Improving a minibinder against a DUF4258 domain-containing protein

The binder covers a patch of this bacterial protein where a tyrosine-rich strand near the C-terminus runs between a protruding loop and a helix bearing arginines. The surface offers aromatic rings, positive charges and exposed backbone groups. Every structure and every binding outcome described here is a computational prediction, with nothing measured.

Target sequence: MSTPIEMTWHASQRLQERGAAFDEVEQAVRTGKWQPASHGKWHAAADFPYNAVSPVNGQFYRWKTVDAVFVEELDRIVVVTVKVYYYNS

Starting binder, 88 residues: MSERDRDNYLYQSLYYEVQDIVDQHGTEKDKKVVKKKFADFIRENGKTKQGNKSKKLAERLLRLAKEESDSEAFRKIGELAESFLRSQ

Co-folded model of the target and the binder:
């Protein structure tokens, strides 16, 4: 049994805009190293093959890092935003 | 990390910070202006393989901030862009 992960409306909008999927966010949160972010938040990241054009800059990239920013609540994890970094190396 | 990968990281970071500023301080008009300017920037620079996209974005943001001088959001965007260019 795993702690449920939920997305705010803002995070859901950023997910689509920035070219990530919920299962990638889930993998980042569950498998990534939790590092402190501002105001009592955490962030965690995971890397994925992409091999497509990035919606953020209109160029082709082989890889992306999905970095979720979230808070840990008693019964759930709430993702408040998602950042996606595209690269070729 | 390649020079182009580093430039792209900086570009994406700048892009996300601008969106955060507009979310926190922008009017609905400001959000529409920013959305259009980013779409234009991506269309104009989407095929370039040069490692100067972050600098080009910062320079465009300074021009936009001057045009929208009455907006708190664009004043903050201008400060962000100026700080970025100074760090180059």
């Amino acid at each position: 049994m795993s702690t449920p992960i939920e997305m705010t409306w803002h995070a859901s909008q950023r997910l689509q805009e920035r070219g990530a999927a919920f299962d990638e966010v889930e993998q980042a949160v569950r498998t990534g190293k939790w590092q402190p972010a501002s105001h009592g938040k955490w962030h965690a990241a995971a890397d994925f093959p992409y091999n497509a054009v990035s919606p953020v800059n209109g160029q082709f990239y082989r890889w992306k890092t999905v970095d979720a920013v979230f808070v840990e609540e008693l019964d759930r994890i709430v993702v408040v935003t998602v950042k996606v970094y595209y690269y070729n190396s | 990390m390649s020079e182009r990968d580093r430039d792209n990281y900086l570009y994406q970071s700048l892009y996300y910070e601008v969106q955060d500023i507009v979310d926190q301080h922008g009017t609905e008009k400001d959000k529409k202006v920013v959305k259009k300017k980013f779409a234009d920037f991506i269309r104009e620079n989407g095929k370039t393989k040069q490692g100067n996209k972050s600098k080009k974005l910062a320079e465009r943001l300074l021009r936009l901030a001057k045009e929208e001088s009455d907006s708190e959001a664009f004043r903050k965007i201008g400060e962000l862009a100026e700080s970025f260019l100074r760090s180059q």

The binder's first helix supplies most of the starting contacts. It runs from the target's tail (Y87 to S89), along the strand (K83 to Y86), to the target's R14 and R18. Residues from that helix and from later in the binder surround the target's V56 and N57 loop. Each variant is built on the best design so far and compared with it. Substitutions are always in the binder.

1. The first variant is Q19L+G46Y. Q19, in the first helix, rests against the target's R14 and hydrogen-bonds to R18, while G46, in the second, grazes target residues N57 to Q59. With both in place, predicted binding is far weaker, and the starting design is kept. No reliable bound arrangement emerges, so new contacts cannot be read. Leucine cannot make the hydrogen bond, and tyrosine may crowd the loop, but either could be responsible.

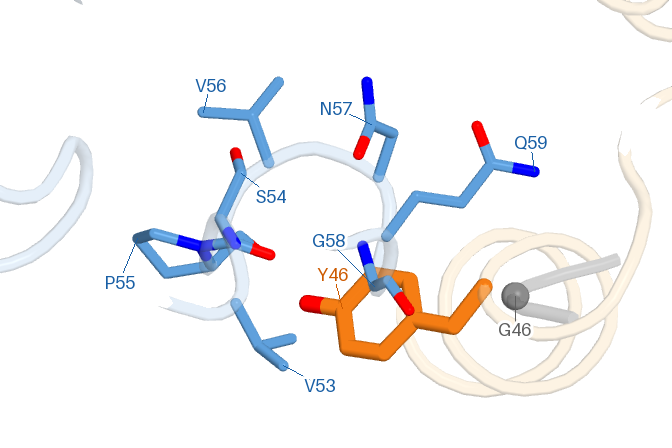
G46Y laid onto the earlier design's pose near target N57, G58 and Q59, with the old side chain gray, the new one orange and target residues blue. Throughout, dashed lines are the polar contacts of just the one model drawn; the text follows the consensus of the predictions, so the two can differ.

2. I42L alters a second-helix residue that lies against the target's V56 and N57. With it, the binder is predicted to hold the target about as firmly, and I42 stays. Leucine reaches the same two residues, which suggests that a nonpolar side chain of this size can branch in either place.

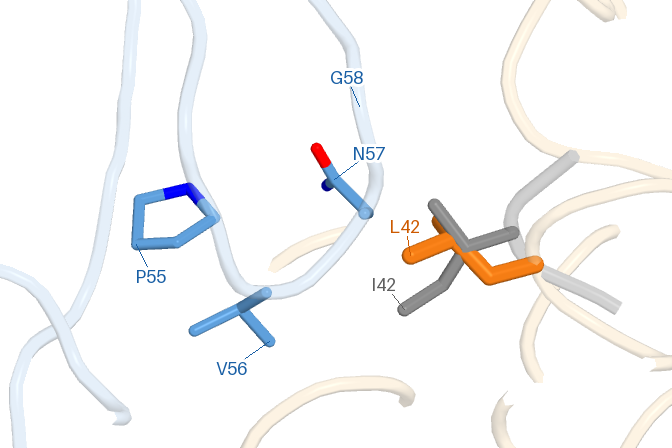
I42L beside target V56 and N57.

3. D5S+I42V shortens two side chains. D5 leans on the target's Y87 and hydrogen-bonds to N88 and S89, while I42 covers V56 and N57. The predicted effect on binding is unfavorable, and neither is kept. Serine only brushes S89, and valine only brushes N57. Both probably fall short of their partners, though their shares of the loss cannot be separated.

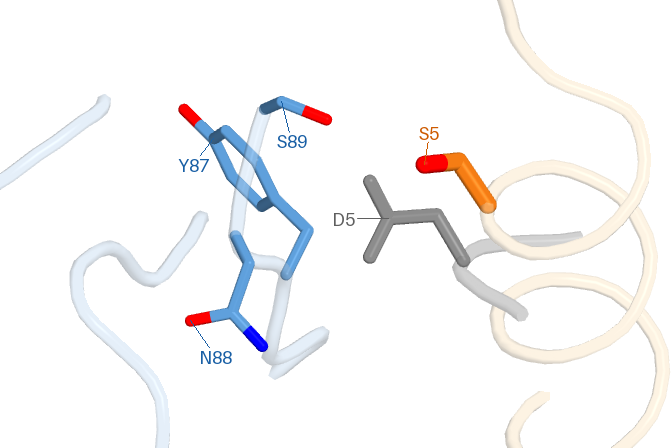
D5S beside target Y87, N88 and S89.

4. Y9R+Y11W replaces two tyrosines in the first helix. Y9 sits against the target's Y85, and Y11 contacts V56 and N57, with a hydrogen bond to the V56 backbone. Predicted binding is stronger, making this the best design so far. R9 still lies on Y85 and W11 on V56 and N57, although the hydrogen bond goes and the binder's Y16 leaves V56. Arginine can lay its flat, charged tip on an aromatic ring, and tryptophan offers a broader nonpolar face. Either may explain the gain.

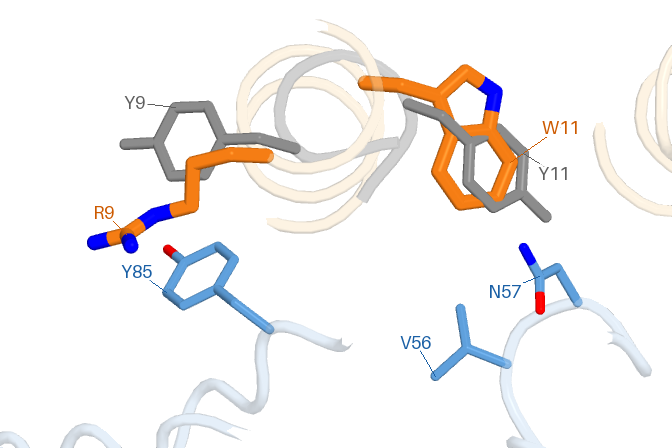
Y9R and Y11W with target Y85, V56 and N57.

5. Q19D puts a negative charge where glutamine hydrogen-bonds to the target's R18. The modelled binder holds the target less firmly, so Q19 remains. Aspartate forms salt bridges with R14 and R18, and the binder gains contacts elsewhere with V56, K83 and Y85. However, D19 also sits near the target's negatively charged E17. That repulsion, along with the cost of stripping water from a charge, may outweigh the new pairings.

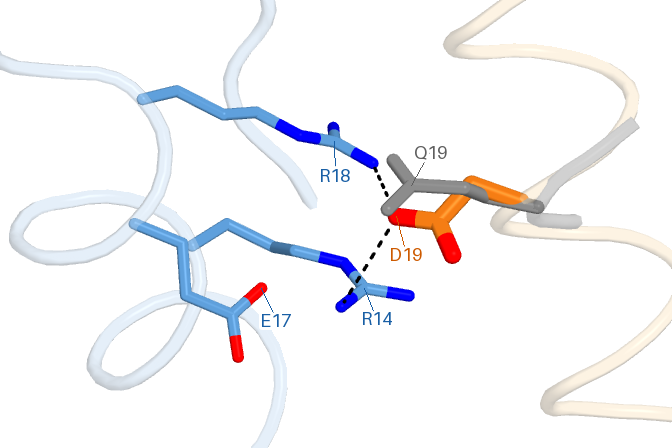
Q19D among target R14, E17 and R18.

6. K47R exchanges one positive residue for another in the second helix, where lysine only skims the target's Q59. Its computed effect on binding is essentially neutral, and K47 is retained. Arginine makes the same marginal contact, as might be expected for a conservative change at the rim of the interface.

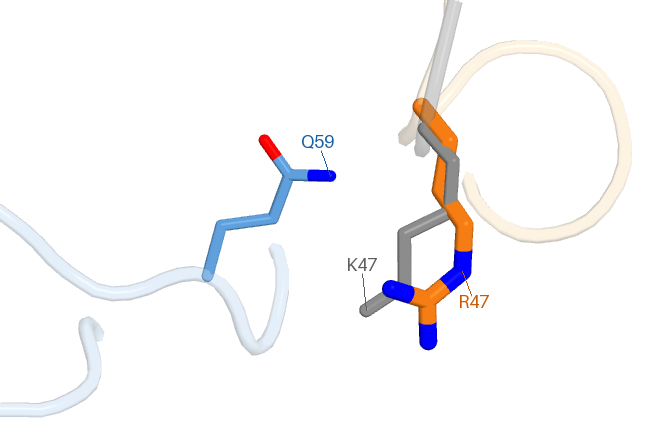
K47R near target Q59.

7. In N8D+N45L, the first-helix N8 by now only brushes the target's Y61 and Y86, and the second-helix N45 has no lasting contact. With this pair, predicted binding is stronger, and both substitutions are carried forward. Neither position gains a contact, but the binder's D5 now rests on the target's S89, and its R43 on N57. The local contacts do not explain the improvement. Leucine favors helices more than asparagine does, so a steadier binder is one possibility.

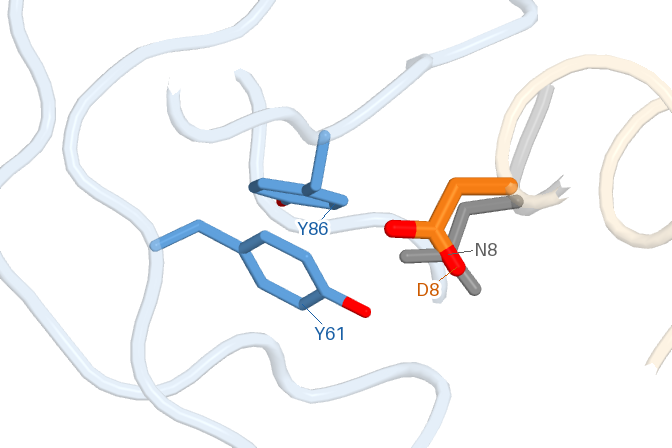
N8D near target Y61 and Y86.

8. R9Q removes the charge from the side chain lying on the target's Y85. The binder's predicted hold is much weaker, and R9 stays. Glutamine hardly reaches the ring, and the binder's R43 slips off N57, although D8 gains a hydrogen bond to the target's Y61. Y85 seems to need a long side chain with a broad, flat end, which both arginine and the original tyrosine provide.

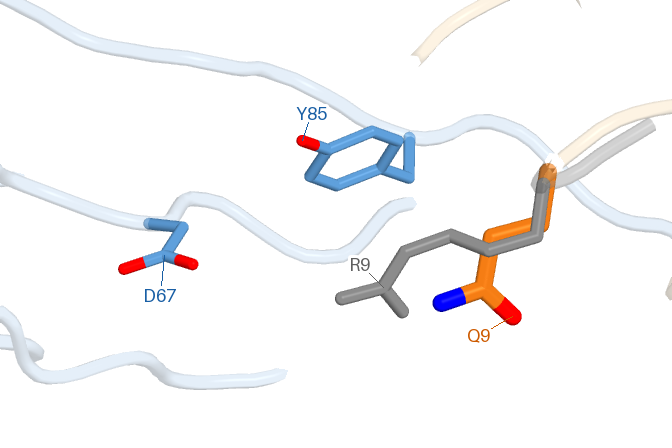
R9Q with target Y85 and D67.

9. D8P+K49E changes a residue in light contact with the target's Y61 and Y86, and a loop residue with no regular partner. The predicted effect is strongly unfavorable, and the pair is dropped. P8 just grazes Y86 and E49 finds no partner, while the binder's D5 loses its contact with Y87 and its bonds to the N88 and S89 backbone. Proline may distort the helix that positions D5, though the charge reversal could also contribute.

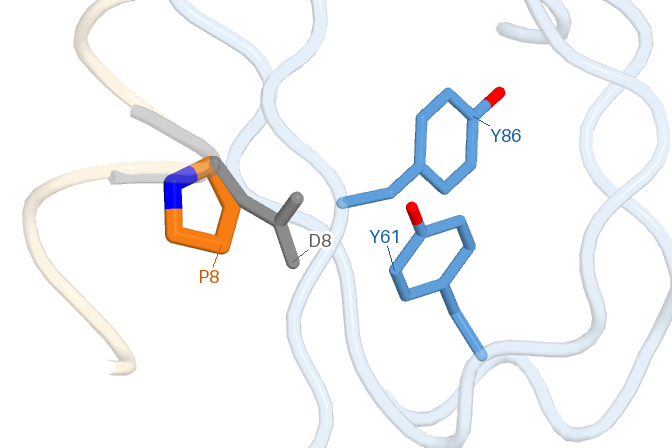
D8P near target Y61 and Y86.

10. Q19R+K47D alters the glutamine that touches the target's R14 and R18, and the lysine at the edge of Q59. Predicted binding is far weaker, so neither is adopted. R19 pairs with the target's E17 but brings its positive charge close to both arginines. D47 has no stable contact, and the binder's R43 leaves N57. Repulsion at position 19 is a plausible cause, but it is not tested apart from K47D.

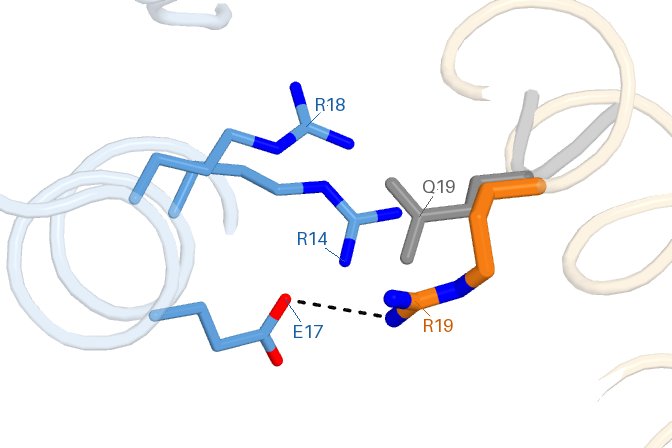
Q19R among target R14, E17 and R18.

11. Next comes Y16M+K47R. Y16, central in the first helix, contacts the target's R18, K83, V84 and Y85 and hydrogen-bonds to the V84 backbone, while K47 skims Q59. The binder is predicted to hold less firmly, and the variant is set aside. Methionine keeps the other partners but loses V84 and the hydrogen bond, and the binder's D5 loses Y87 and N88. R47 still only skims Q59. Since K47R alone made little difference earlier, the missing tyrosine ring and hydroxyl are the likelier cause.

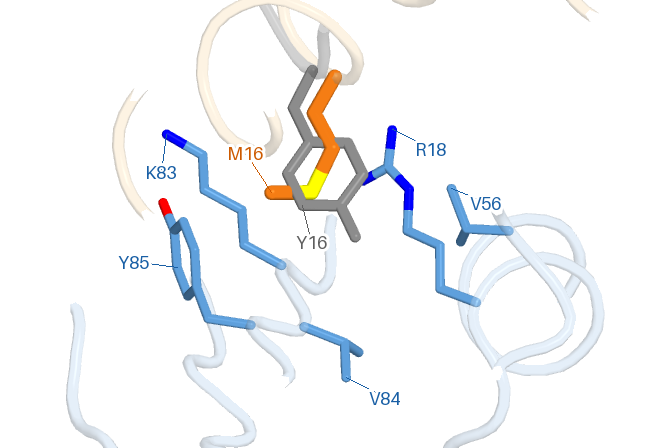
Y16M with target R18, K83, V84 and Y85.

12. Q19W places a large aromatic group where glutamine lies against the target's R14 and bonds to R18. The computed effect on binding is favorable, and this becomes the best design so far. Tryptophan touches the two arginines only lightly, while the binder's D23 gains contact with the target's H10. These contacts do not fully explain the gain. An uncharged ring may suit this mixed-charge patch by avoiding the repulsions that aspartate and arginine met.

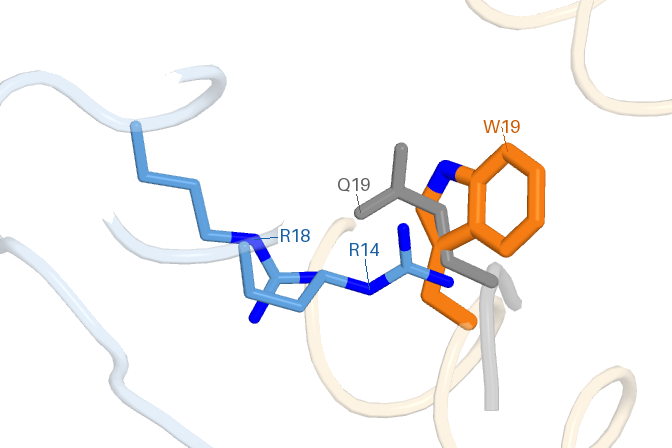
Q19W near target R14 and R18.

13. D23N neutralizes a first-helix aspartate that rests on the target's H10 and forms a salt bridge with R14. With it in place, predicted binding is far weaker, and D23 is kept. Asparagine holds neither partner, and the binder's W11, I42 and R43 lose contacts with the target's V56 and N57 loop. The two side chains are nearly the same shape, so the negative charge is probably what matters.

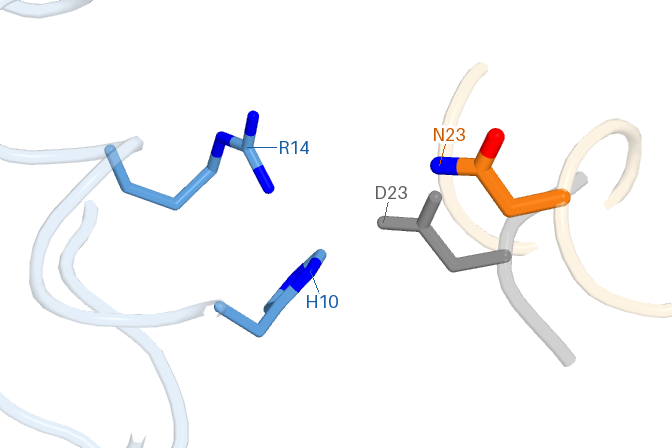
D23N near target H10 and R14.

14. R9K+Q24M changes the arginine on the target's Y85 and a first-helix glutamine with no persistent contact. The modelled hold on the target is much looser, and both are discarded. Lysine scarcely meets Y85, M24 gains no partner, and the binder's R43 comes off N57. Lysine keeps the charge but lacks arginine's flat tip, which fits the idea that shape matters here, although Q24M may share the blame.

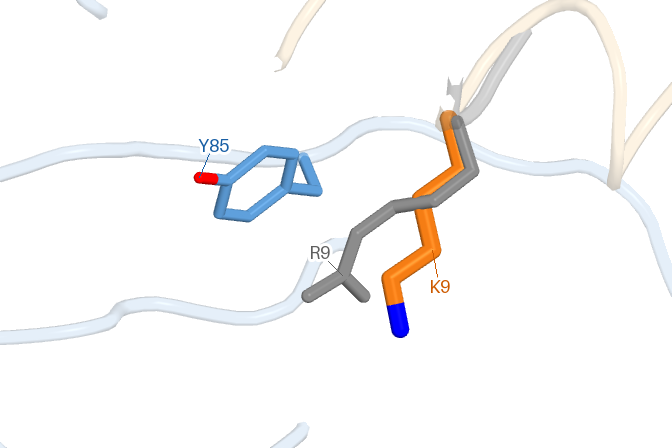
R9K beside target Y85.

15. R9I+R43A replaces two arginines. R9 lies on the target's Y85, while R43, in the second helix, hydrogen-bonds to the P55 backbone and leans on N57. The predicted effect is unfavorable, so both arginines stay. Isoleucine makes only glancing contact with Y85, alanine makes no steady contact, and the binder's W11 and I42 lose V56. Lost reach at either position could account for the result.

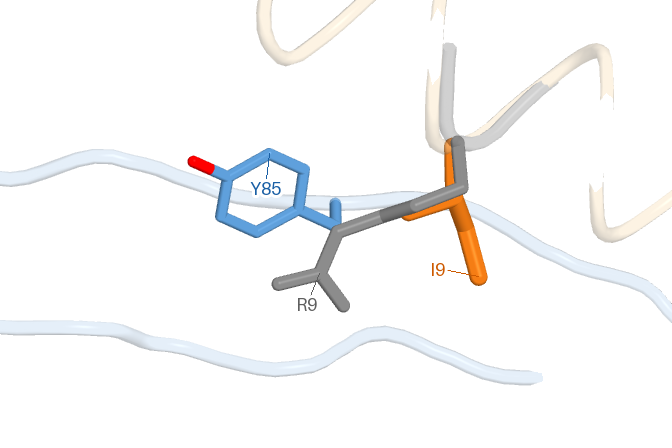
R9I beside target Y85.

16. D20R reverses the charge of a first-helix residue that forms a salt bridge with the target's K83. Predicted binding is far weaker, and D20 remains. Arginine settles on no target residue. The likely reason is that an attraction has been removed and a positive charge placed near a surface that is already positive.

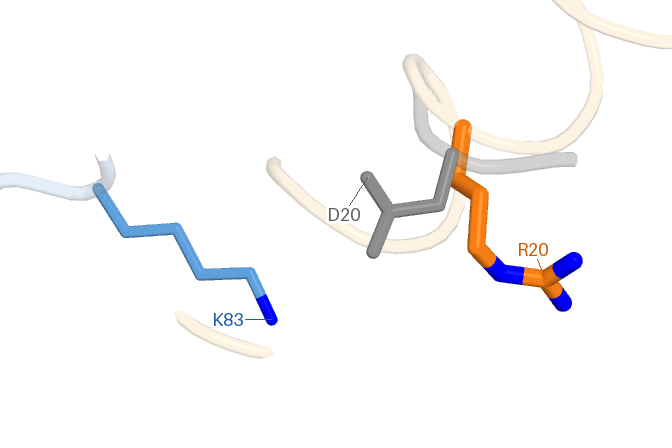
D20R near target K83.

17. Y15M+D23Q changes the first-helix tyrosine that covers the target's V56 and the aspartate that engages H10 and R14. The binder is predicted to hold far less firmly, and the pair is not kept. Neither new residue maintains a contact. The binder's W11 and I42 also lose V56, and its Y16 no longer lies against V84. Losing the charge at position 23 could suffice, as with D23N, so the cost of Y15M is uncertain.

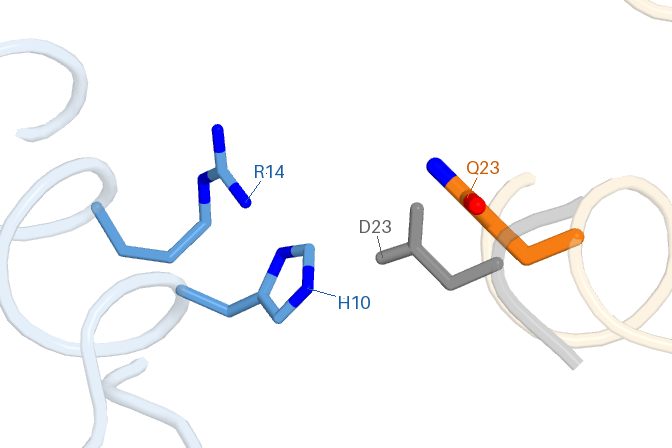
D23Q near target H10 and R14.

18. D5E lengthens, by one carbon, the side chain that rests on the target's S89 and hydrogen-bonds to it and to the backbone of N88 and S89. Its computed effect is strongly unfavorable, and D5 stays. Glutamate keeps a hydrogen bond to S89 but loses the backbone bonds, and the binder's W11 leaves V56. The charge is unchanged, so the tail appears to need it at aspartate's exact reach.

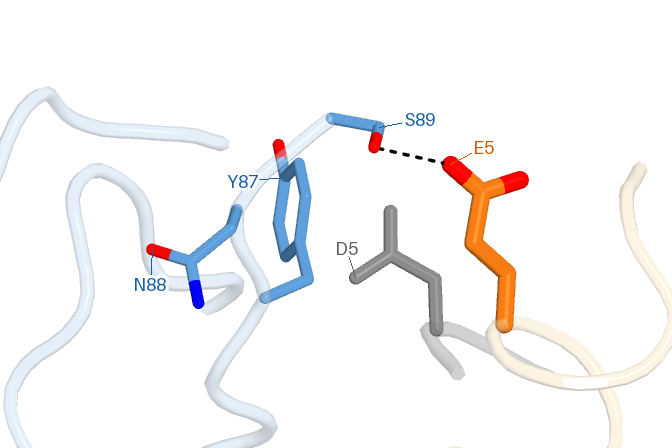
D5E beside target Y87, N88 and S89.

The best design overall is variant 12, which carries N8D+Y9R+Y11W+Q19W+N45L. It is predicted to bind far better than the starting design, with a confidently modelled interface.

Final sequence: MSERDRDDRLWQSLYYEVWDIVDQHGTEKDKKVVKKKFADFIRELGKTKQGNKSKKLAERLLRLAKEESDSEAFRKIGELAESFLRSQ

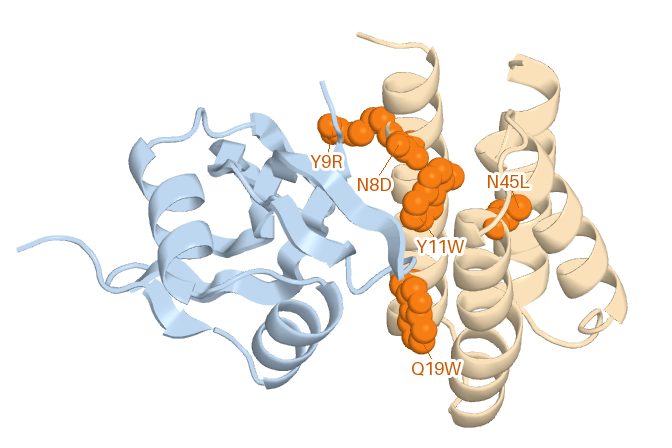
The final complex, with the target pale blue, the binder pale orange and the side chains that differ from the start as orange spheres.

Against this target, the predictions favor a helix with an aspartate anchor near each end. The binder's D5 bonds to the target's tail, while D20 and D23 pair with K83 and R14. Between them, the strand calls for a long, flat-tipped residue such as R9 on Y85, and for Y16, which combines broad packing with a hydrogen bond to the V84 backbone. The binder's Q12 also bonds to the strand, though it was never varied.

Around the target's V56 and N57, the favored arrangement is a cover of aromatic and nonpolar binder residues: W11, Y15 and isoleucine or leucine at 42, with R43 reaching the loop's backbone. Tryptophan fares best of the residues tried at 19. D8 and L45 help as a pair, for unclear reasons.

The predictions argue against lengthening D5, reversing the charge at 20, neutralizing 23, placing either charge at 19, or giving up the flat side chains at 9 and 16. Proline at 8, bulk at 46 and shorter residues at 5, 42 and 43 also deserve caution, although each was tried only alongside another substitution.